The starting design was an 85-residue helical minibinder modelled against TusB, a subunit of a sulfurtransferase complex from Gammaproteobacteria.

Target sequence: MILHTVNKSPQNPALKTCLRVAAKDSAILLIEDGVYAALEGTELEGLRDHQVYALAPDVKARGILDKLSSQITLVDYAGFVVLTEQYDCVQSWY

Starting binder sequence: SKEALDEAADEVKEFMKKGIEEAENAKDVDKTIKKIKKKLKKKLDKLLNEVLKLGGTYATRVLTEVLGYVSVSLNKLEAIREANN

The two are predicted to dock like this:
């Protein structure tokens, strides 16, 4: 099981490419500008098929905490570490 | 501080590199890997504390990089354990 981290906004192809190759039992963690994909109304093929997390410090820093899709699970830095323990591998998409 | 964060991150990476070498040469591979994982947890706690102190984009990038490195390193340790069976 893979935890994919994505740090690019949805205008960048990184998340789209990640979603195209991600196995169904993998998870997505949105960090940095990638948290903009967590906004309600984001339309990306395959996004709804995965467990999607967003890093709370990055969400709060961008002022979008009250605008997130209900699909999104927030995690803090400690939660990020816990996620890496729950998944076999971490793959970063820069 | 940024310097303290960088030091904690380097410490984790170096620990994992040396741990893989130790496991490759160990007489009791399972015991060695268990020791490595226990010490790794302590080093990750230290890194997490530095990440929390600094915060921001730089700290997030460093944490992400280190956790990716640790994941690859743990897979190498598992492969060594399986080859020893």
């Amino acid at each position: 099981m893979i935890l994919h981290t994505v740090n690019k906004s949805p205008q960048n192809p990184a998340l789209k490419t990640c979603l195209r190759v991600a196995a169904k039992d993998s998870a997505i963690l949105l960090i940095e500008d990638g948290v903009y994909a967590a906004l309600e109304g984001t339309e990306l093929e395959g996004l709804r098929d995965h467990q999607v997390y967003a890093l709370a410090p990055d969400v709060k820093a961008r002022g979008i905490l009250d605008k997130l899709s209900s699909q999104i699970t927030l995690v803090d830095y400690a939660g990020f570490v816990v996620l890496t323990e729950q998944y076999d591998c971490v793959q970063s998409w820069y | 501080s940024k310097e303290a964060l960088d030091e904690a991150a380097d410490e984790v990476k170096e620990f994992m590199k040396k741990g893989i070498e130790e496991a490759e040469n160990a007489k009791d591979v399972d015991k060695t890997i268990k020791k490595i994982k226990k010490k790794l947890k302590k080093k990750l706690d230290k890194l997490l504390n530095e990440v929390l102190k600094l915060g921001g984009t730089y700290a997030t990038r460093v944490l992400t990089e280190v956790l990716g490195y640790v994941s690859v390193s743990l897979n190498k340790l598992e492969a060594i354990r399986e080859a020893n069976n």

The binder met the target through its second and third helices. On helix 2, Leu48, Val51 and Leu52 gathered around target Tyr77. Helix 3 ran from target Glu32, which formed a salt bridge with binder Arg61, across a nonpolar patch of target Ile31, Phe80 and Val81, to the backbone of target Asp88 and Val90, where binder Ser71 made hydrogen bonds.

All structures were computed, and every effect on binding reflects a calculated assessment of the interface rather than an experiment. Each design was made from, and compared with, the best binder so far, called the template.

## Design 1: Leu63→Ile

Binder Leu63, on helix 3, lay against target Phe80. Its replacement by isoleucine decreased predicted affinity, and the starting design remained the template. The variant could not be placed reliably on the target. Isoleucine branches closer to the backbone than leucine, which may have suited the helix or the neighbouring ring less well.

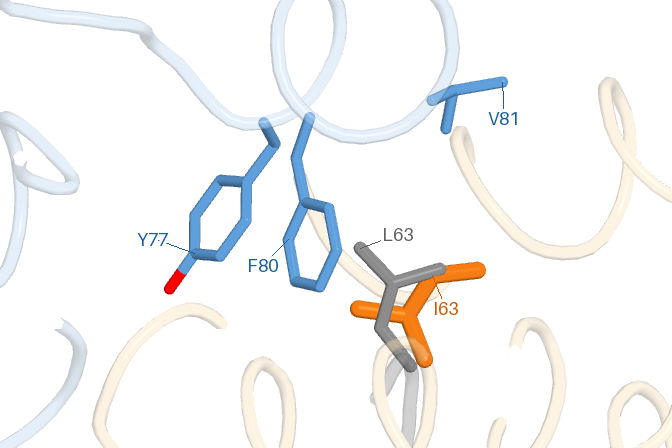
Leu63→Ile laid onto the template's pose, with the old side chain in gray, the new one in orange and target Tyr77, Phe80 and Val81 in blue. The close-ups each come from a single predicted structure, whose polar contacts are dashed; the text goes by what most predictions agree on, which may be fewer bonds.

## Design 2: Leu48→Asn

Asparagine replaced binder Leu48, which touched target Tyr77 and Ala78 from helix 2. This design came out behind in the prediction and was set aside. Its position on the target was uncertain, but a polar amide was plausibly a poor partner for that largely nonpolar surface.

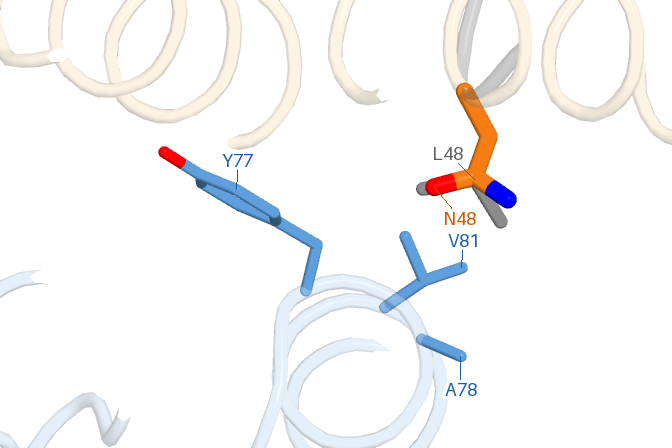
Leu48→Asn superimposed on the template's pose, with target Tyr77, Ala78 and Val81.

## Design 3: Leu67→Tyr

On helix 3, binder Leu67 sat among target Phe80, Val81 and Thr84. Tyrosine here was predicted to weaken binding and was not kept. No dependable model of the complex emerged, although the rigid ring may have been too large for the space that leucine filled.

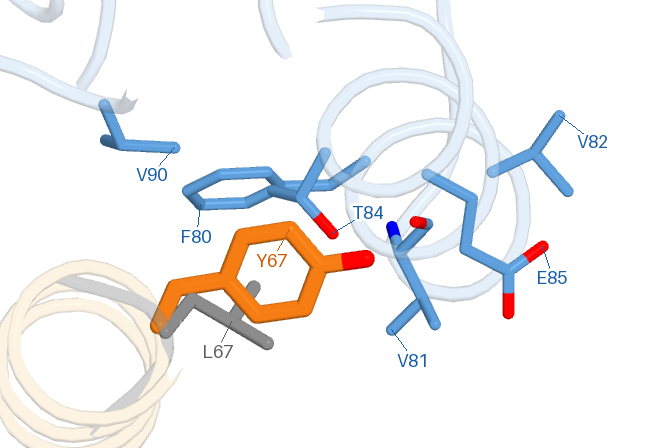
Leu67→Tyr laid onto the template's pose, with target Phe80, Val81, Val82, Thr84, Glu85 and Val90.

## Design 4: Thr57→Asp

Binder Thr57, at the start of helix 3, rested against target Glu32 and was replaced by aspartate. Predicted affinity increased greatly, and this design became the template.

Asp57 still touched target Glu32 and added a salt bridge to target Arg62, which apparently outweighed the nearby negative charges of target Glu32 and Asp58. The surrounding interface also adjusted. Binder Thr60 exchanged its hydrogen bond to target Tyr77 for one to Asp58 and came against Glu32. Binder Leu63 reached target Tyr77, while binder Ser71 lost contact with target Cys89.

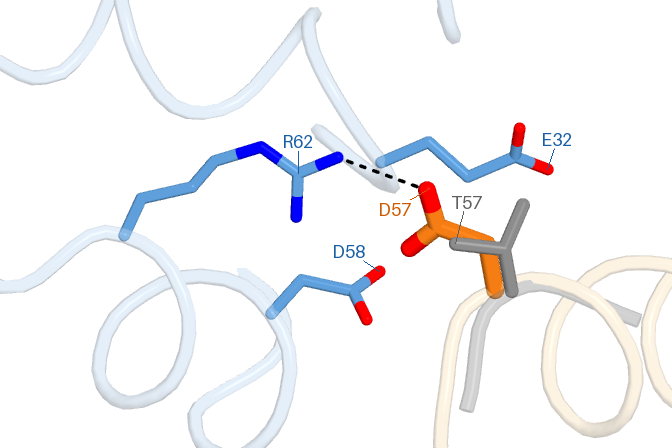
Thr57→Asp with target Glu32, Asp58 and Arg62.

## Design 5: Thr64→Leu

Midway along helix 3, binder Thr64 contacted target Ile31 and Phe80. A leucine replacement was predicted to be severely damaging, so threonine stayed. The modelling did not settle on a trustworthy arrangement. Although both partners were nonpolar, the site may have depended on threonine's particular shape or its hydroxyl group.

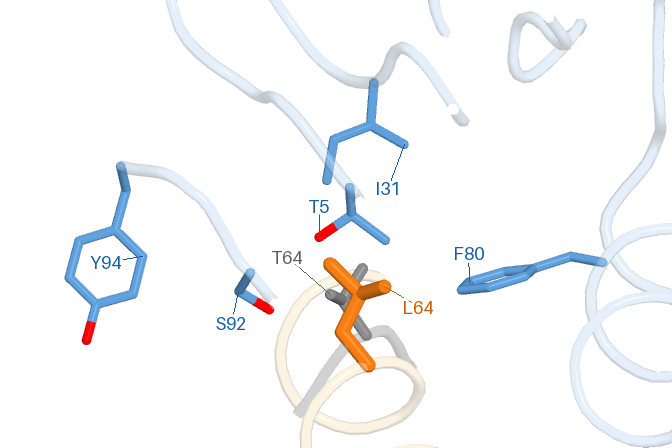
Thr64→Leu with target Thr5, Ile31, Phe80, Ser92 and Tyr94.

## Design 6: Val51→Tyr

Tyrosine took the place of binder Val51, a helix 2 residue that leaned on target Tyr77. The design came out far behind in the prediction and was dropped. Its contacts could not be established, but so large a side chain may have crowded the target's ring.

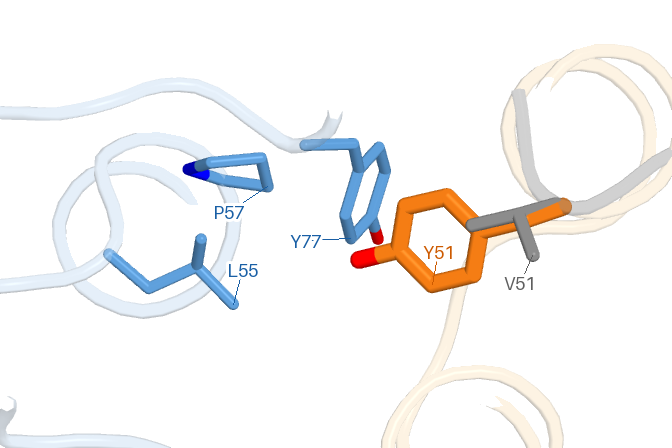
Val51→Tyr superimposed on the template's pose, with target Leu55, Pro57 and Tyr77.

## Design 7: Leu63→Tyr

Binder Leu63, now touching both Tyr77 and Phe80 of the target, was replaced by tyrosine. Predicted affinity decreased sharply, leaving the template unchanged. No reliable placement was obtained. Together with the isoleucine result, this suggested that the site favored leucine's shape over either different branching or aromatic bulk.

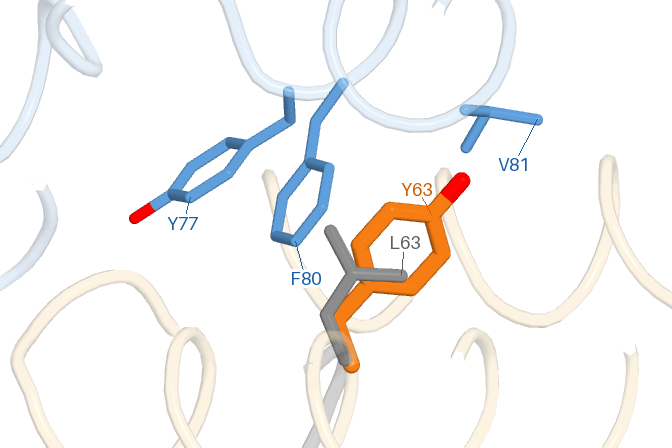
Leu63→Tyr laid onto the template's pose, with target Tyr77, Phe80 and Val81.

## Design 8: Asp57→Asn

Binder Asp57, paired with target Arg62 beside the acidic Glu32 and Asp58, was exchanged for its neutral counterpart, asparagine. The replacement was predicted to be harmful and was not adopted. Asn57 only grazed target Asp58 and Arg62, and a distant hydrogen bond from binder Asn75 to the backbone of target Asp88 disappeared. Because the two side chains are similar in shape, the lost charge was the likely cause.

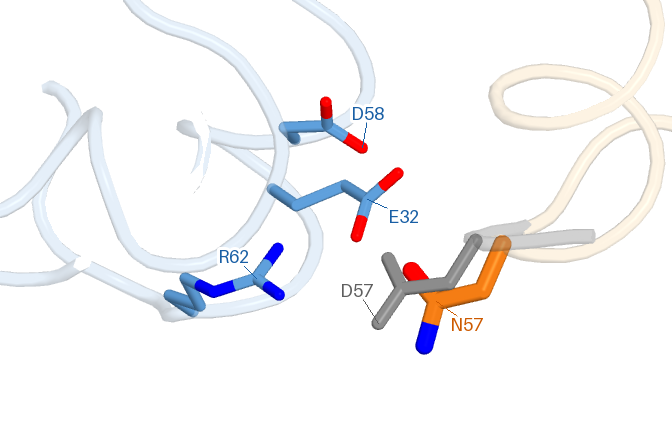
Asp57→Asn with target Glu32, Asp58 and Arg62.

## Design 9: Gly56→Asn

Binder Gly56, in the loop between helices 2 and 3, made only marginal contact with target Tyr77. Asparagine here was predicted to weaken binding greatly, and glycine was retained. The modelled complex was too uncertain for contacts to explain this. The turn may have required backbone angles, or a tight fit, that glycine accommodates most easily.

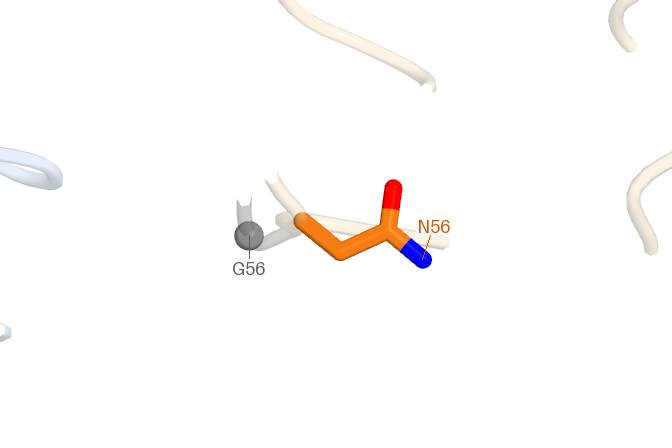
Gly56→Asn, with no target residue near enough to be drawn.

## Design 10: Gly68→Val

Within helix 3, binder Gly68 scarcely reached target Val90. Its replacement by valine was predicted to be highly advantageous and was carried forward. Val68 nestled against target Val90, probably filling a gap and burying nonpolar surface on that strand. Removing a flexible glycine may also have steadied the helix.

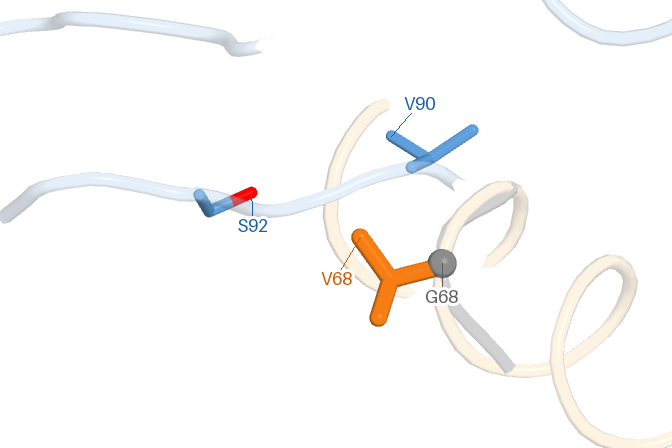
Gly68→Val with target Val90 and Ser92.

## Design 11: Glu65→Asp

Binder Glu65, which brushed target Tyr94 from helix 3, was shortened to aspartate. This design came out ahead in the prediction and became the template. Asp65 formed a hydrogen bond with target Tyr94. As the charge was unchanged, the shorter, less mobile side chain probably positioned its carboxylate better.

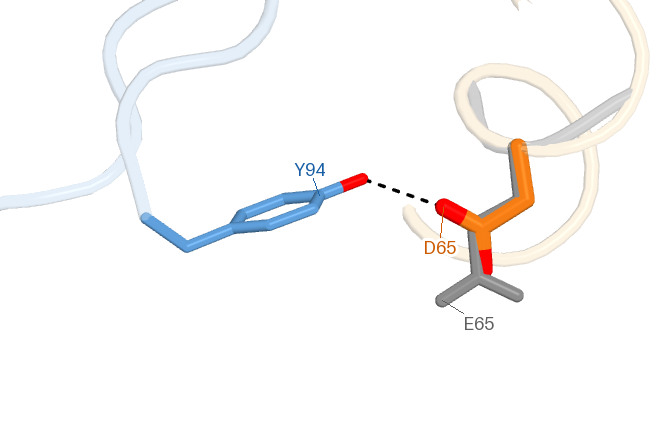
Glu65→Asp with target Tyr94.

## Design 12: Leu48→Val and Leu74→Arg

Two binder replacements were made together. Leu48, then touching target Tyr77, Ala78 and Val81, became valine, and Leu74, on helix 3 without a consistent target partner, became arginine. The pair was predicted to strengthen binding, and both entered the template.

Arg74 formed a salt bridge with target Glu85. The smaller Val48 only skimmed leucine's former partners, while binder Leu44 came against target Val81. The salt bridge and the repacking of helix 2 were both plausible contributors, but neither replacement was tested alone.

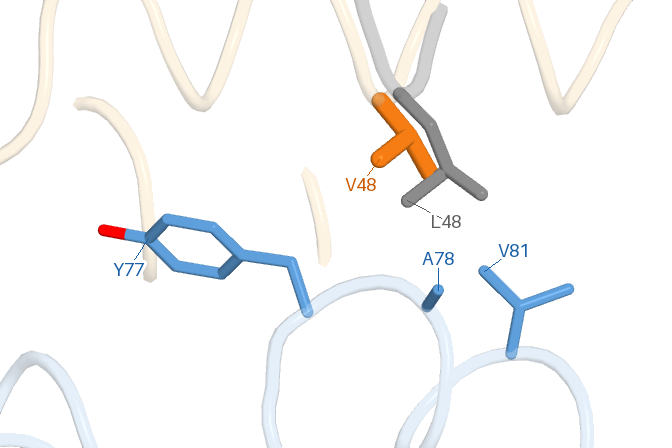
Leu48→Val with target Tyr77, Ala78 and Val81.

## Design 13: Leu44→Glu

Glutamate replaced binder Leu44, the helix 2 residue now resting on target Val81. It was predicted to be tolerated, with essentially no change, and the template kept leucine. Glu44 still contacted Val81 but lay near the like charge of target Glu85, and binder Val48 gained contact with target Ala78. Glutamate's methylene groups may have supplied enough of the packing that leucine had provided.

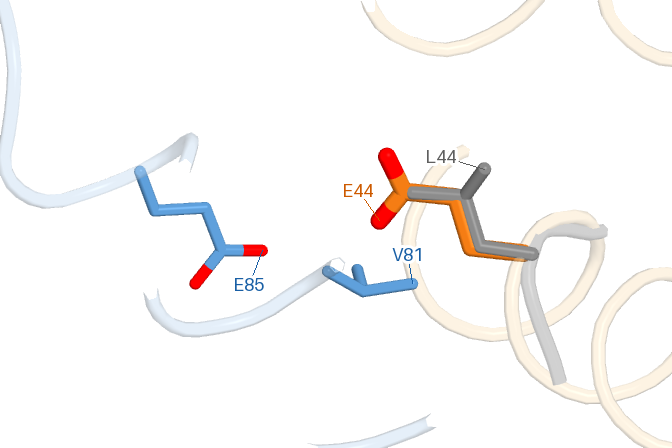
Leu44→Glu with target Val81 and Glu85.

## Design 14: Arg61→Lys

Binder Arg61, on helix 3, formed a salt bridge with target Glu32 and lay against target Tyr94. With lysine in its place, predicted affinity was about the same, and the template stood. Lys61 preserved the salt bridge, although the contact with Tyr94 was lost, as was binder Asp65's hydrogen bond to that residue. Positive charge therefore seemed the main requirement here.

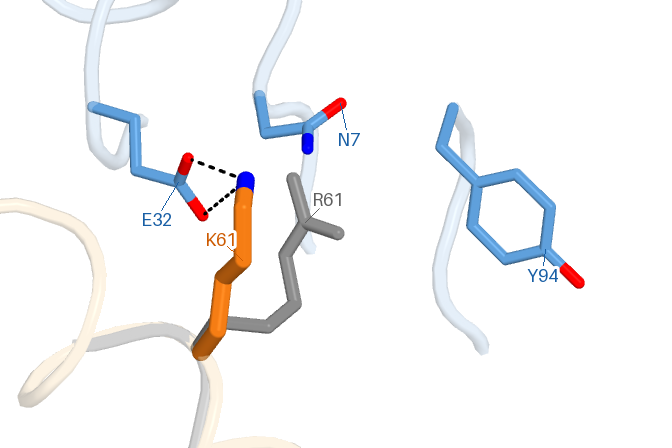
Arg61→Lys with target Asn7, Glu32 and Tyr94.

## Design 15: Asp57→Thr

Binder Asp57, bridging to target Arg62 close to target Glu32, Asp33 and Asp58, was returned to threonine. The reversal was predicted to be very harmful, so aspartate remained. Thr57 touched Glu32 but made no salt bridge. As with asparagine, relief from like charges apparently did not compensate for losing the pairing with Arg62.

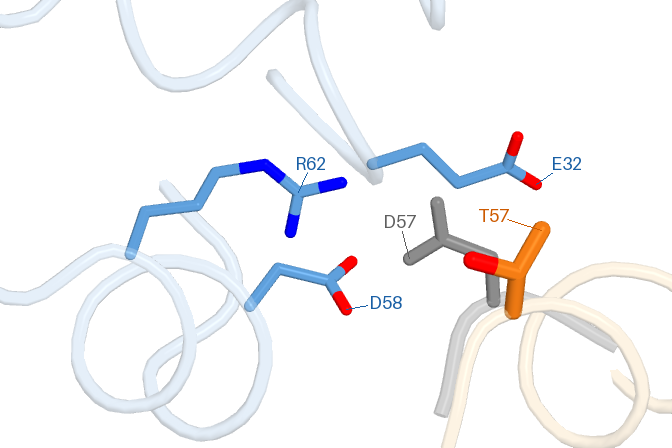
Asp57→Thr with target Glu32, Asp58 and Arg62.

## Design 16: Thr64→Val

Binder Thr64, by now in contact with target Thr5, Ile31 and Phe80, was replaced by valine, which has a methyl in place of the hydroxyl. The design came out far behind in the prediction and was discarded. Val64 retained only the Phe80 contact, binder Thr60 lost its packing against target Asp58, and binder Asp65 lost its hydrogen bond to target Tyr94. With leucine also disfavored, the hydroxyl seemed to matter, although no hydrogen bond from it to the target was seen that would explain why.

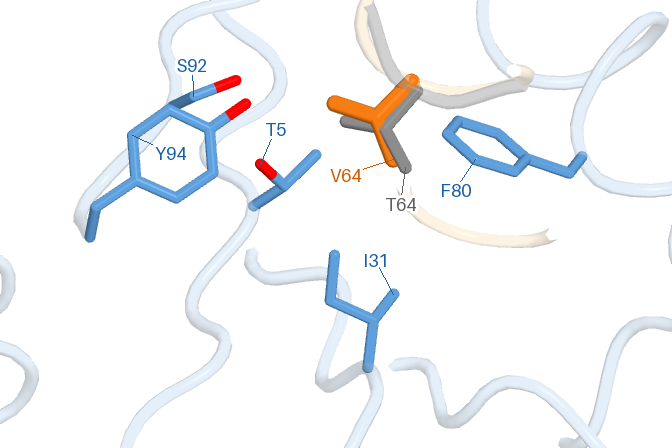
Thr64→Val with target Thr5, Ile31, Phe80, Ser92 and Tyr94.

## The final design and the target's preferences

Design 12 was the best overall and came out far ahead of the starting design in the prediction, with a confidently modelled interface. It carried Leu48→Val, Thr57→Asp, Glu65→Asp, Gly68→Val and Leu74→Arg.

Final binder sequence: SKEALDEAADEVKEFMKKGIEEAENAKDVDKTIKKIKKKLKKKLDKLVNEVLKLGGDYATRVLTDVLVYVSVSRNKLEAIREANN

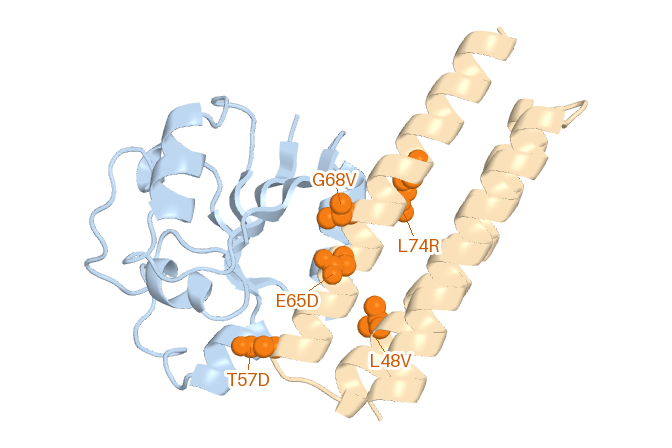
The whole final complex, with the target in pale blue, the binder in pale orange and the side chains that differ from the start as orange spheres.

The predictions favored a closely fitted, largely nonpolar centre on binder helix 3: leucines at 63 and 67 around target Phe80, threonine at 64 against target Ile31, and valine at 68 on target Val90. Binder Val51 and Leu52 covered target Tyr77, and glycine was preferred at 56 in the connecting loop.

Around this centre, they favored matched polar partners, notably aspartate at 57 for target Arg62 and aspartate at 65 for target Tyr94. Either arginine or lysine served at 61 opposite target Glu32, and position 44 accepted leucine or glutamate. Arginine at 74, facing target Glu85, was supported only in combination with valine at 48. Binder Thr60, Ser71 and Asn75 supplied hydrogen bonds but, like Leu52, were never varied.

The predictions argued against tyrosine at binder positions 51, 63 and 67, asparagine at 48 or 56, and loss of the charge at 57. They also disfavored seemingly mild replacements in the centre, namely isoleucine at 63 and leucine or valine at 64, where nonpolar character alone did not appear to be enough.